# Replacement by replacement: an antibody Fv against an anti-sigma factor antagonist

The starting design was an antibody Fv modelled across a patch of loops and helices on an anti-sigma factor antagonist from Desulfovibrionaceae.

Target sequence: MALNQIDEGGVVILAVDGNLDGEGTQALEEKVLSLLENGTTKLLFDFSGLDYINSSGLRVLVLAYQRLKKNSGLVAICGVKDYIQEVFEVSGYDKIFPLYSSRADALGGL

Starting Fv: VH: QVQLVQSGAEVKKPGASVKVSCKAFGYTFTSYPIHWVRQAPGQGLEWVGWINTHSGKTNYAQKFQGRVTMTRDTSISTAYMELSRLRSDDTAVYYCARYHSGPFALGIWGQGTMVTVSS VL: DIQMTQSPSSVSASVGDRVTIACRASESIDSDLNWYQQRPGKAPQLLIYAASKLHSGVPSRFSGSGSGTDFTLTINSLQPEDFATYYCQQVYSTPFTFGGGTKLEIK

Predicted starting complex, target first:
Amino acid sequence: MALNQIDEGGVVILAVDGNLDGEGTQALEEKVLSLLENGTTKLLFDFSGLDYINSSGLRVLVLAYQRLKKNSGLVAICGVKDYIQEVFEVSGYDKIFPLYSSRADALGGL
Amino acid sequence: QVQLVQSGAEVKKPGASVKVSCKAFGYTFTSYPIHWVRQAPGQGLEWVGWINTHSGKTNYAQKFQGRVTMTRDTSISTAYMELSRLRSDDTAVYYCARYHSGPFALGIWGQGTMVTVSS
Amino acid sequence: DIQMTQSPSSVSASVGDRVTIACRASESIDSDLNWYQQRPGKAPQLLIYAASKLHSGVPSRFSGSGSGTDFTLTINSLQPEDFATYYCQQVYSTPFTFGGGTKLEIK
């Protein structure tokens, strides 16, 4: 799993390549917690390179949502593959997270 | 109808290779990975690996590293599993499968391909 | 690799019985566990995903429970069509390993 941070116009973008399971999820959680503690208010998960996400990975996304919502911040997701979007829809997370087809669309909505 | 249709049964000698195909129907092939699972006669299910059909990236169980190659041809919506240096204990039904209905769940299976390895 | 241990390896039961099948993971897998049914000569069929959620079309007499390392599949009021082999599978991390299976036979 590779994790890259990009800062764009007040939005912190976390681009994930590979799997959000085991060690990958731990790395993402540490990064998310650090960003939140340092005052990040707008967070975009770019999942265009995401191949797999397990329940621990989903909990990190929920953590980010709950913390940002509490502080009037925003979180969104972009670029999910069809089978990942199906996971979100069955789990109800499509009703929690704004899902965009591309990074550009997401940035326009944040 | 979403379905996976596999190639027919194969009989091979030890040391040979086999290549099983899995053709997808009724959905956008590149939107879902293909998993490969095998089952020796009278035995349980064993995960072999998976292929991201869009990128071609693969993940193999360590037991098969160095002997299995998974590929795909997106122009004909077909995934392949090739197993080399065959042994008699590779005799099994080989299934391809795809996610469906439940997150992280293999809801769509091919009919299986029997591969028999005998001298 | 995460090892999945099923017990028992076989069980004999009568139509109408309640049966439980156990699955244990060698480390925590949260609720990332699936259950499959395989009838003789057929491909496996998904029964339960996320440890406890029924796949579409699966009768309500099937239920799953557990999280972490210990999981249970329960079949209430067995029917003739339930005599099959049952497998658990962890989907927490690759390789996505299966349990050894539990064969449910008519008494």

Every structure and binding verdict here came from computation, not experiment. Binder residues are marked HC (heavy chain) or LC (light chain), unmarked residues are the target's, and numbering is sequential along each chain.

HC F104 lay against Y52, I53 and V87, with HC W50 and LC F96 also meeting Y52. HC Y32, HC P33 and HC Y99 gathered around Y83, while light-chain loops hydrogen-bonded to Y52, N54 and S55. Salt bridges joined HC K57 to D51 and LC D30 to R59.

Each variant was built on the incumbent, the best design up to that point.

## 1. HC S31R, LC Y92D, LC F96Y

HC S31 hydrogen-bonded to D82, LC Y92 held N54 through packing and a backbone hydrogen bond, and LC F96 touched Y52. The variant was a far poorer predicted binder. It could not be placed reliably on the target, so no contacts explained the loss.

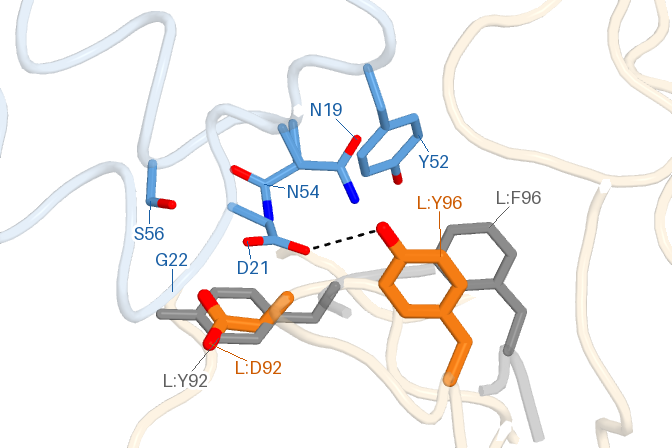
LC Y92D and LC F96Y near D21, Y52 and N54, with old side chains gray, new ones orange and target residues blue. The close-ups each come from a single predicted structure, whose polar contacts are dashed; only those that persist from model to model count as bonds in the text.

## 2. HC P33W, LC D30F

HC P33 rested against Y83, while LC D30 bonded to S55 and paired with R59. These replacements were predicted to impair binding severely, and no dependable arrangement emerged. Phenylalanine cannot form a salt bridge, and tryptophan may have crowded Y83, but neither effect was isolated.

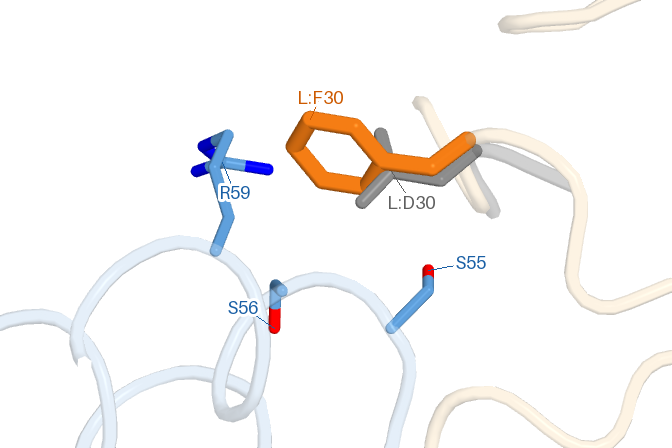
LC D30F beside S55, S56 and R59.

## 3. LC D30E, LC D32E, LC Y92W

Both aspartates hydrogen-bonded to S55, LC D30 also paired with R59, and LC Y92 lay against N54. The modelled interaction got weaker.

LC E30 kept R59 but lost S55, and LC Y49 lost contact with V90. LC E32 additionally reached N54, and LC W92 reached S56, without making up the difference. The shorter aspartates may have fitted better around S55.

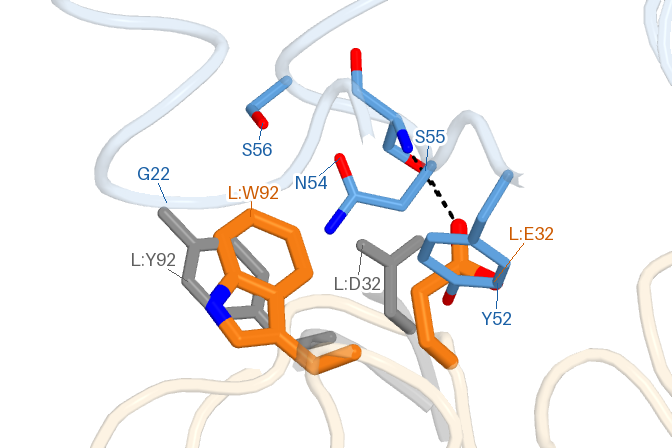
LC Y92W and LC D32E around N54, S55 and S56.

## 4. HC Y32L, LC V91Y

HC Y32 contacted Y83 and hydrogen-bonded to E86, while LC V91 bonded to Y52 through its backbone. The pair was predicted to destabilize the complex greatly. The resulting geometry was too uncertain to read, though leucine lacks tyrosine's hydroxyl and a ring at LC 91 may have been too bulky.

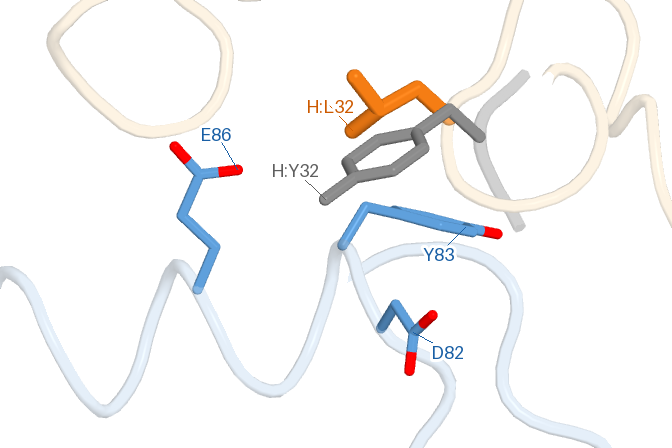
HC Y32L next to D82, Y83 and E86.

## 5. HC Y32F, LC Y49F, LC F96Y

Each replacement removed or added a hydroxyl, on rings that met Y83 and E86 (HC Y32), V90 (LC Y49) and Y52 (LC F96). The variant was far inferior by the score and had no trustworthy docking geometry. It shared LC F96Y with variant 1, which raised suspicion without establishing a cause.

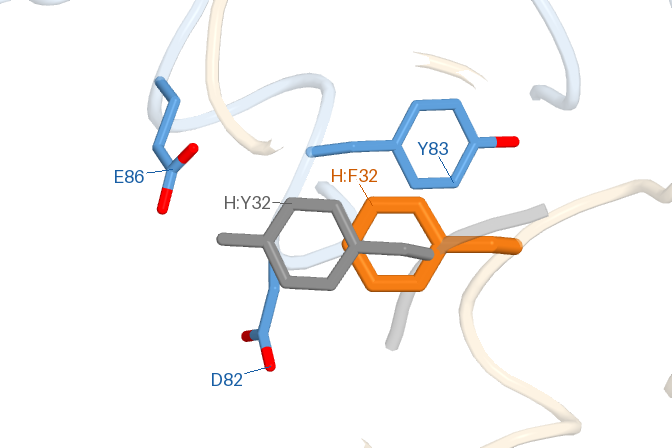
HC Y32F with D82, Y83 and E86.

## 6. HC Y32K, HC H54D, HC S101K

HC Y32 engaged Y83 and E86, HC H54 had no lasting target contact, and HC S101 only grazed E86 and V90. The combination was predicted to improve binding and became the incumbent.

HC K32 formed a salt bridge with E86, while HC D54 stayed unengaged and HC K101 remained marginal. HC K57 settled against D51, although HC S31 lost D82 and HC N52 lost its hydrogen bond to D51. Positive charge near the acidic E86 plausibly helped, but no single replacement could be credited.

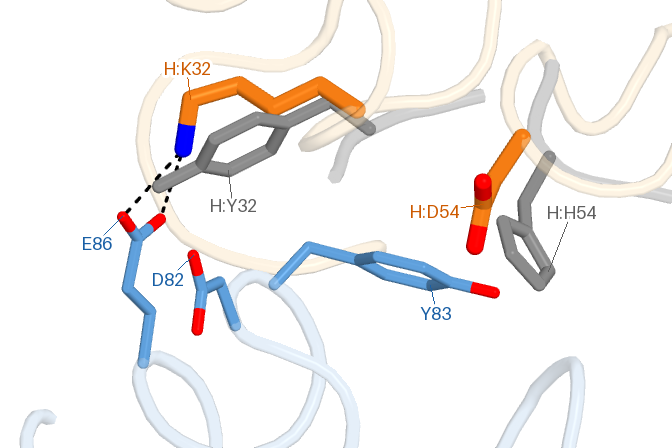
HC Y32K and HC H54D, shown with D82, Y83 and E86.

## 7. LC F96M

The LC F96 ring sat against Y52. Methionine gave a poorer predicted binder. It still touched Y52, but HC K57 lost its packing against D51. A flexible chain probably made a less suitable partner for Y52 than a flat ring.

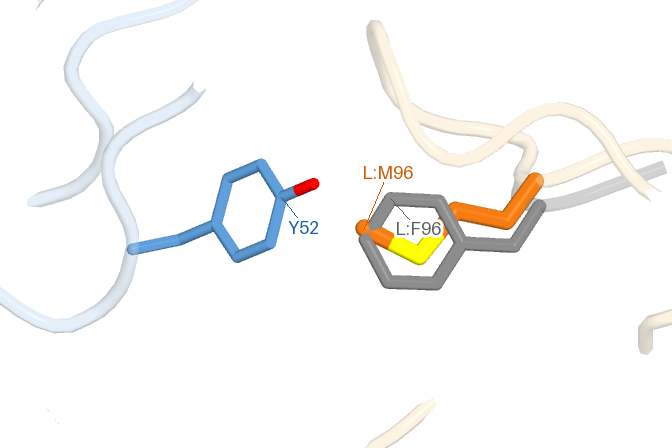
LC F96M beside Y52.

## 8. HC N52M

In the incumbent, HC N52 only skimmed D51, K81 and Y83. With this lone replacement, the modelled interaction got much stronger, and it was carried forward.

HC M52 lay against D51, and nearby HC D54 gained a salt bridge with K81. The longer, nonpolar side chain likely filled space that asparagine had left open, and it may have positioned the loop for that charge pair.

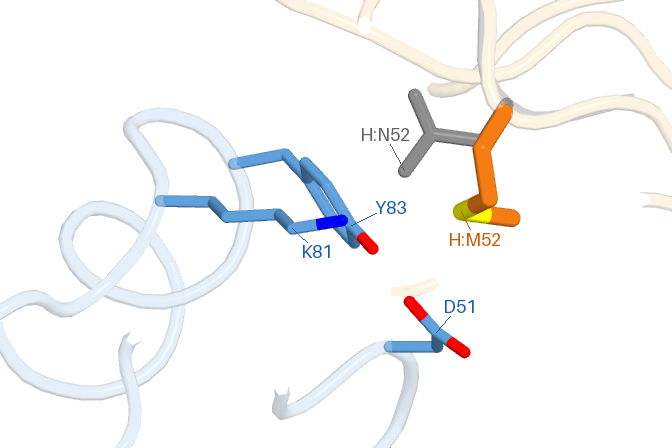
HC N52M among D51, K81 and Y83.

## 9. HC W50Y, HC P103T, LC F96P

HC W50 covered D51 and Y52, HC P103 now just brushed V87, and LC F96 met Y52. Predicted binding was about unchanged, so the incumbent stayed.

HC Y50 only grazed N19, HC T103 remained peripheral, and LC P96 had no steady partner. LC T94 gained a hydrogen bond to N19, while HC G102 lost its backbone bond to E86. The contacts did not explain why giving up so much packing cost so little.

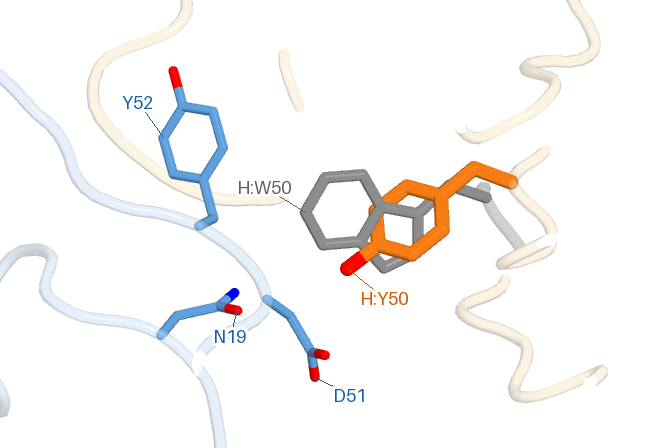
HC W50Y near N19, D51 and Y52.

## 10. HC D54Y, HC F104Y, LC V91F

HC D54 paired with K81, HC F104 nestled among Y52, I53, Y83, I84 and V87, and the LC V91 backbone bonded to Y52. The set was predicted to impair binding sharply.

The K81 bridge disappeared, and HC Y104 gained a hydrogen bond to the I53 backbone but lost I84. LC F91 kept the backbone bond, while packing loosened at HC W50 and LC D32. The missing charge pair and a hydroxyl in a largely nonpolar pocket were both plausible costs.

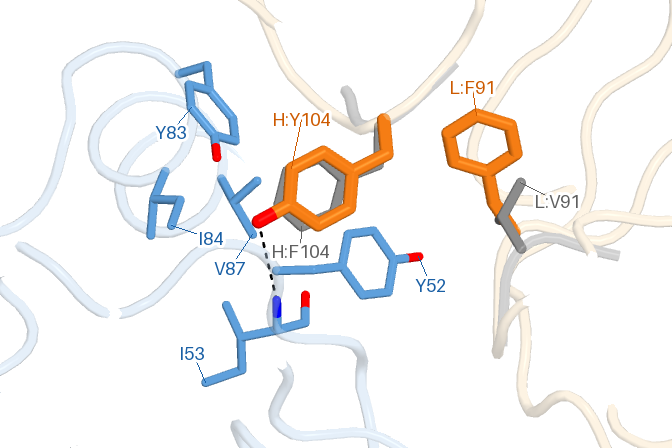
HC F104Y and LC V91F with Y52, I53, Y83, I84 and V87.

## 11. HC K32S, HC H100P, LC F96Y

HC K32 formed a salt bridge with E86, which HC H100 scarcely reached, and LC F96 contacted Y52. The result was a much poorer predicted binder.

HC S32 lost the bridge, HC P100 made no stable contact, and LC Y96 still met Y52. Light-chain contacts rearranged around N54, and HC F104 lost I84. Lost charge, a proline-constrained loop or the added hydroxyl could each have contributed.

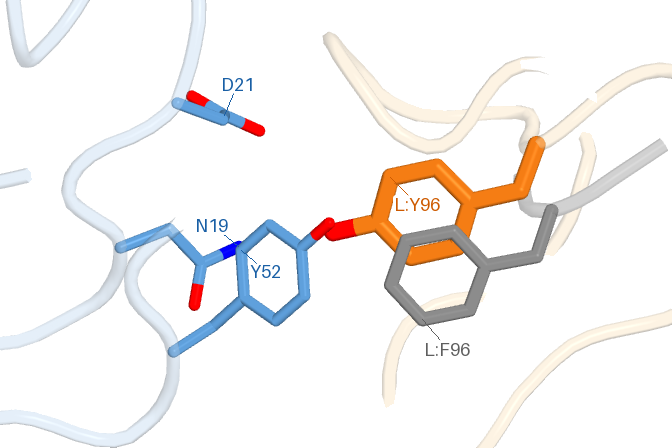
LC F96Y near N19, D21 and Y52.

## 12. HC K101S, HC F104R, LC T94S

HC F104 occupied its pocket, whereas HC K101 made only glancing contact with E86, as did LC T94 with N19 and D21. The replacements were predicted to destabilize the complex.

Both serines stayed marginal. HC R104 kept Y52 and V87, reached N54 and bonded to the I53 backbone, but gave up Y83 and I84. A charged group probably suited that pocket poorly.

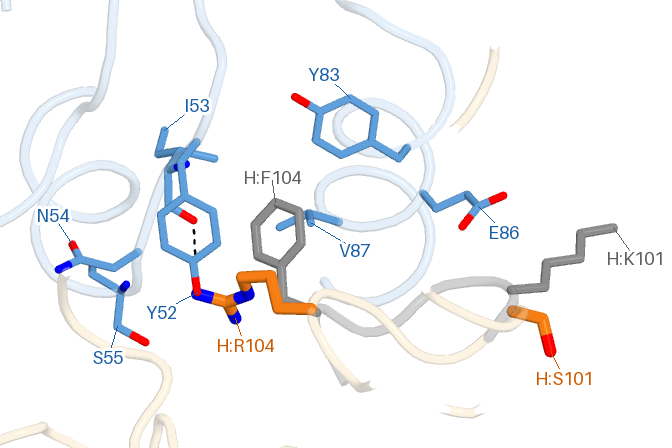
HC F104R and HC K101S with Y52, I53, N54, Y83, E86 and V87.

## 13. HC K32Y, HC K101S

These replacements restored starting residues where HC K32 paired with E86 and HC K101 lightly touched it. The variant was roughly level by the score and was not kept.

HC Y32 again contacted Y83 and hydrogen-bonded to E86, and HC S31 regained its bond to D82. In this background, those contacts apparently substituted for the salt bridge.

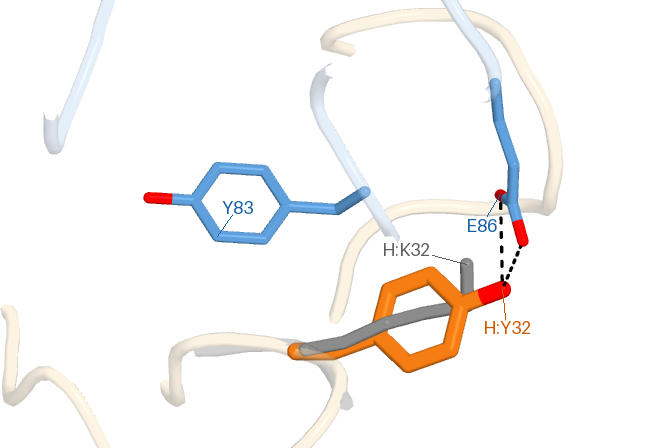
HC K32Y beside Y83 and E86.

## 14. HC P103G, LC T94S

HC P103 sat at the fringe of V87, and LC T94 at the fringe of N19 and D21. The modelled interaction hardly changed, leaving the incumbent in place. The smaller residues kept those faint contacts, and HC W50 and HC K57 lost packing against D51. Neither original side chain seemed essential.

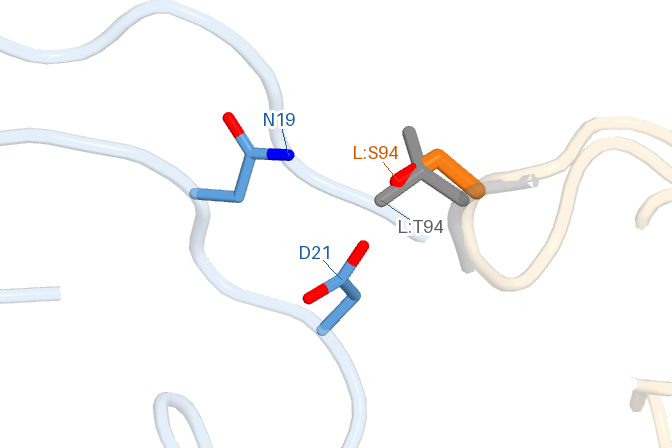
LC T94S near N19 and D21.

## 15. HC K32V, HC P103H

HC K32 held the salt bridge to E86, and HC P103 brushed V87. This variant was a better predicted binder and became the incumbent.

HC V32 rested against Y83, while HC H103 only skimmed V87 and V90. HC K101 took over the E86 bridge, and HC S31 formed a backbone-to-backbone hydrogen bond with Y83. Dividing packing and charge pairing between separate residues may have helped, though neither replacement was tested alone.

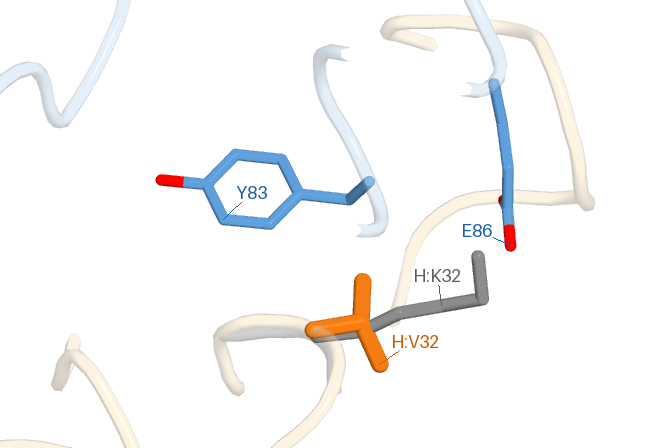
HC K32V next to Y83 and E86.

## The resulting design and the target's preferences

Variant 15 was the overall best and a far better predicted binder than the start. It carried HC Y32V, HC N52M, HC H54D, HC S101K and HC P103H, with the light chain unchanged.

Final Fv: VH: QVQLVQSGAEVKKPGASVKVSCKAFGYTFTSVPIHWVRQAPGQGLEWVGWIMTDSGKTNYAQKFQGRVTMTRDTSISTAYMELSRLRSDDTAVYYCARYHKGHFALGIWGQGTMVTVSS VL: DIQMTQSPSSVSASVGDRVTIACRASESIDSDLNWYQQRPGKAPQLLIYAASKLHSGVPSRFSGSGSGTDFTLTINSLQPEDFATYYCQQVYSTPFTFGGGTKLEIK

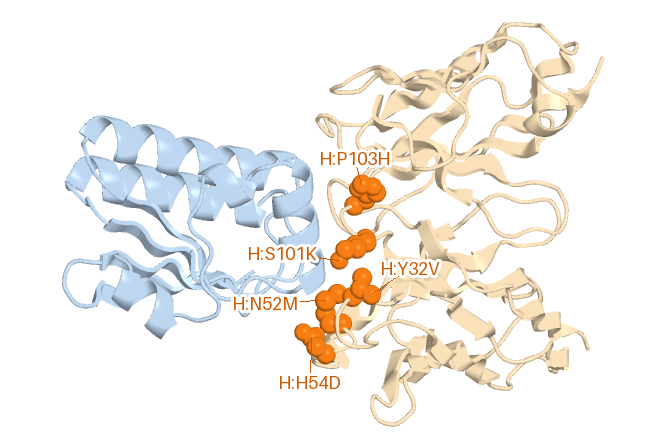
The whole final complex, with the target pale blue, the binder pale orange and side chains that differ from the start as orange spheres.

The predictions favored a nonpolar core: phenylalanine at HC 104, aromatic rings at HC 50 and LC 96 against Y52, and HC V32, HC P33 and HC Y99 around Y83. Methionine at HC 52, against D51, was the only gain traced to a single replacement.

Around that core they favored complementary charges, with HC D54 facing K81, HC K57 facing D51, HC K101 facing E86 and LC D30 facing R59. LC D32 supplied hydrogen bonds to S55, and the backbones of LC V91 and LC Y92 held Y52 and N54. HC 103 was permissive, and HC 32 accommodated tyrosine, lysine or valine.

The predictions disfavored methionine at LC 96, although one combination shed the ring there without a net cost. On weaker evidence, because the replacements came in groups, they also argued against tyrosine at LC 96, tyrosine or arginine at HC 104, bulky rings at HC 33 or LC 91, and replacing the short light-chain aspartates beside S55.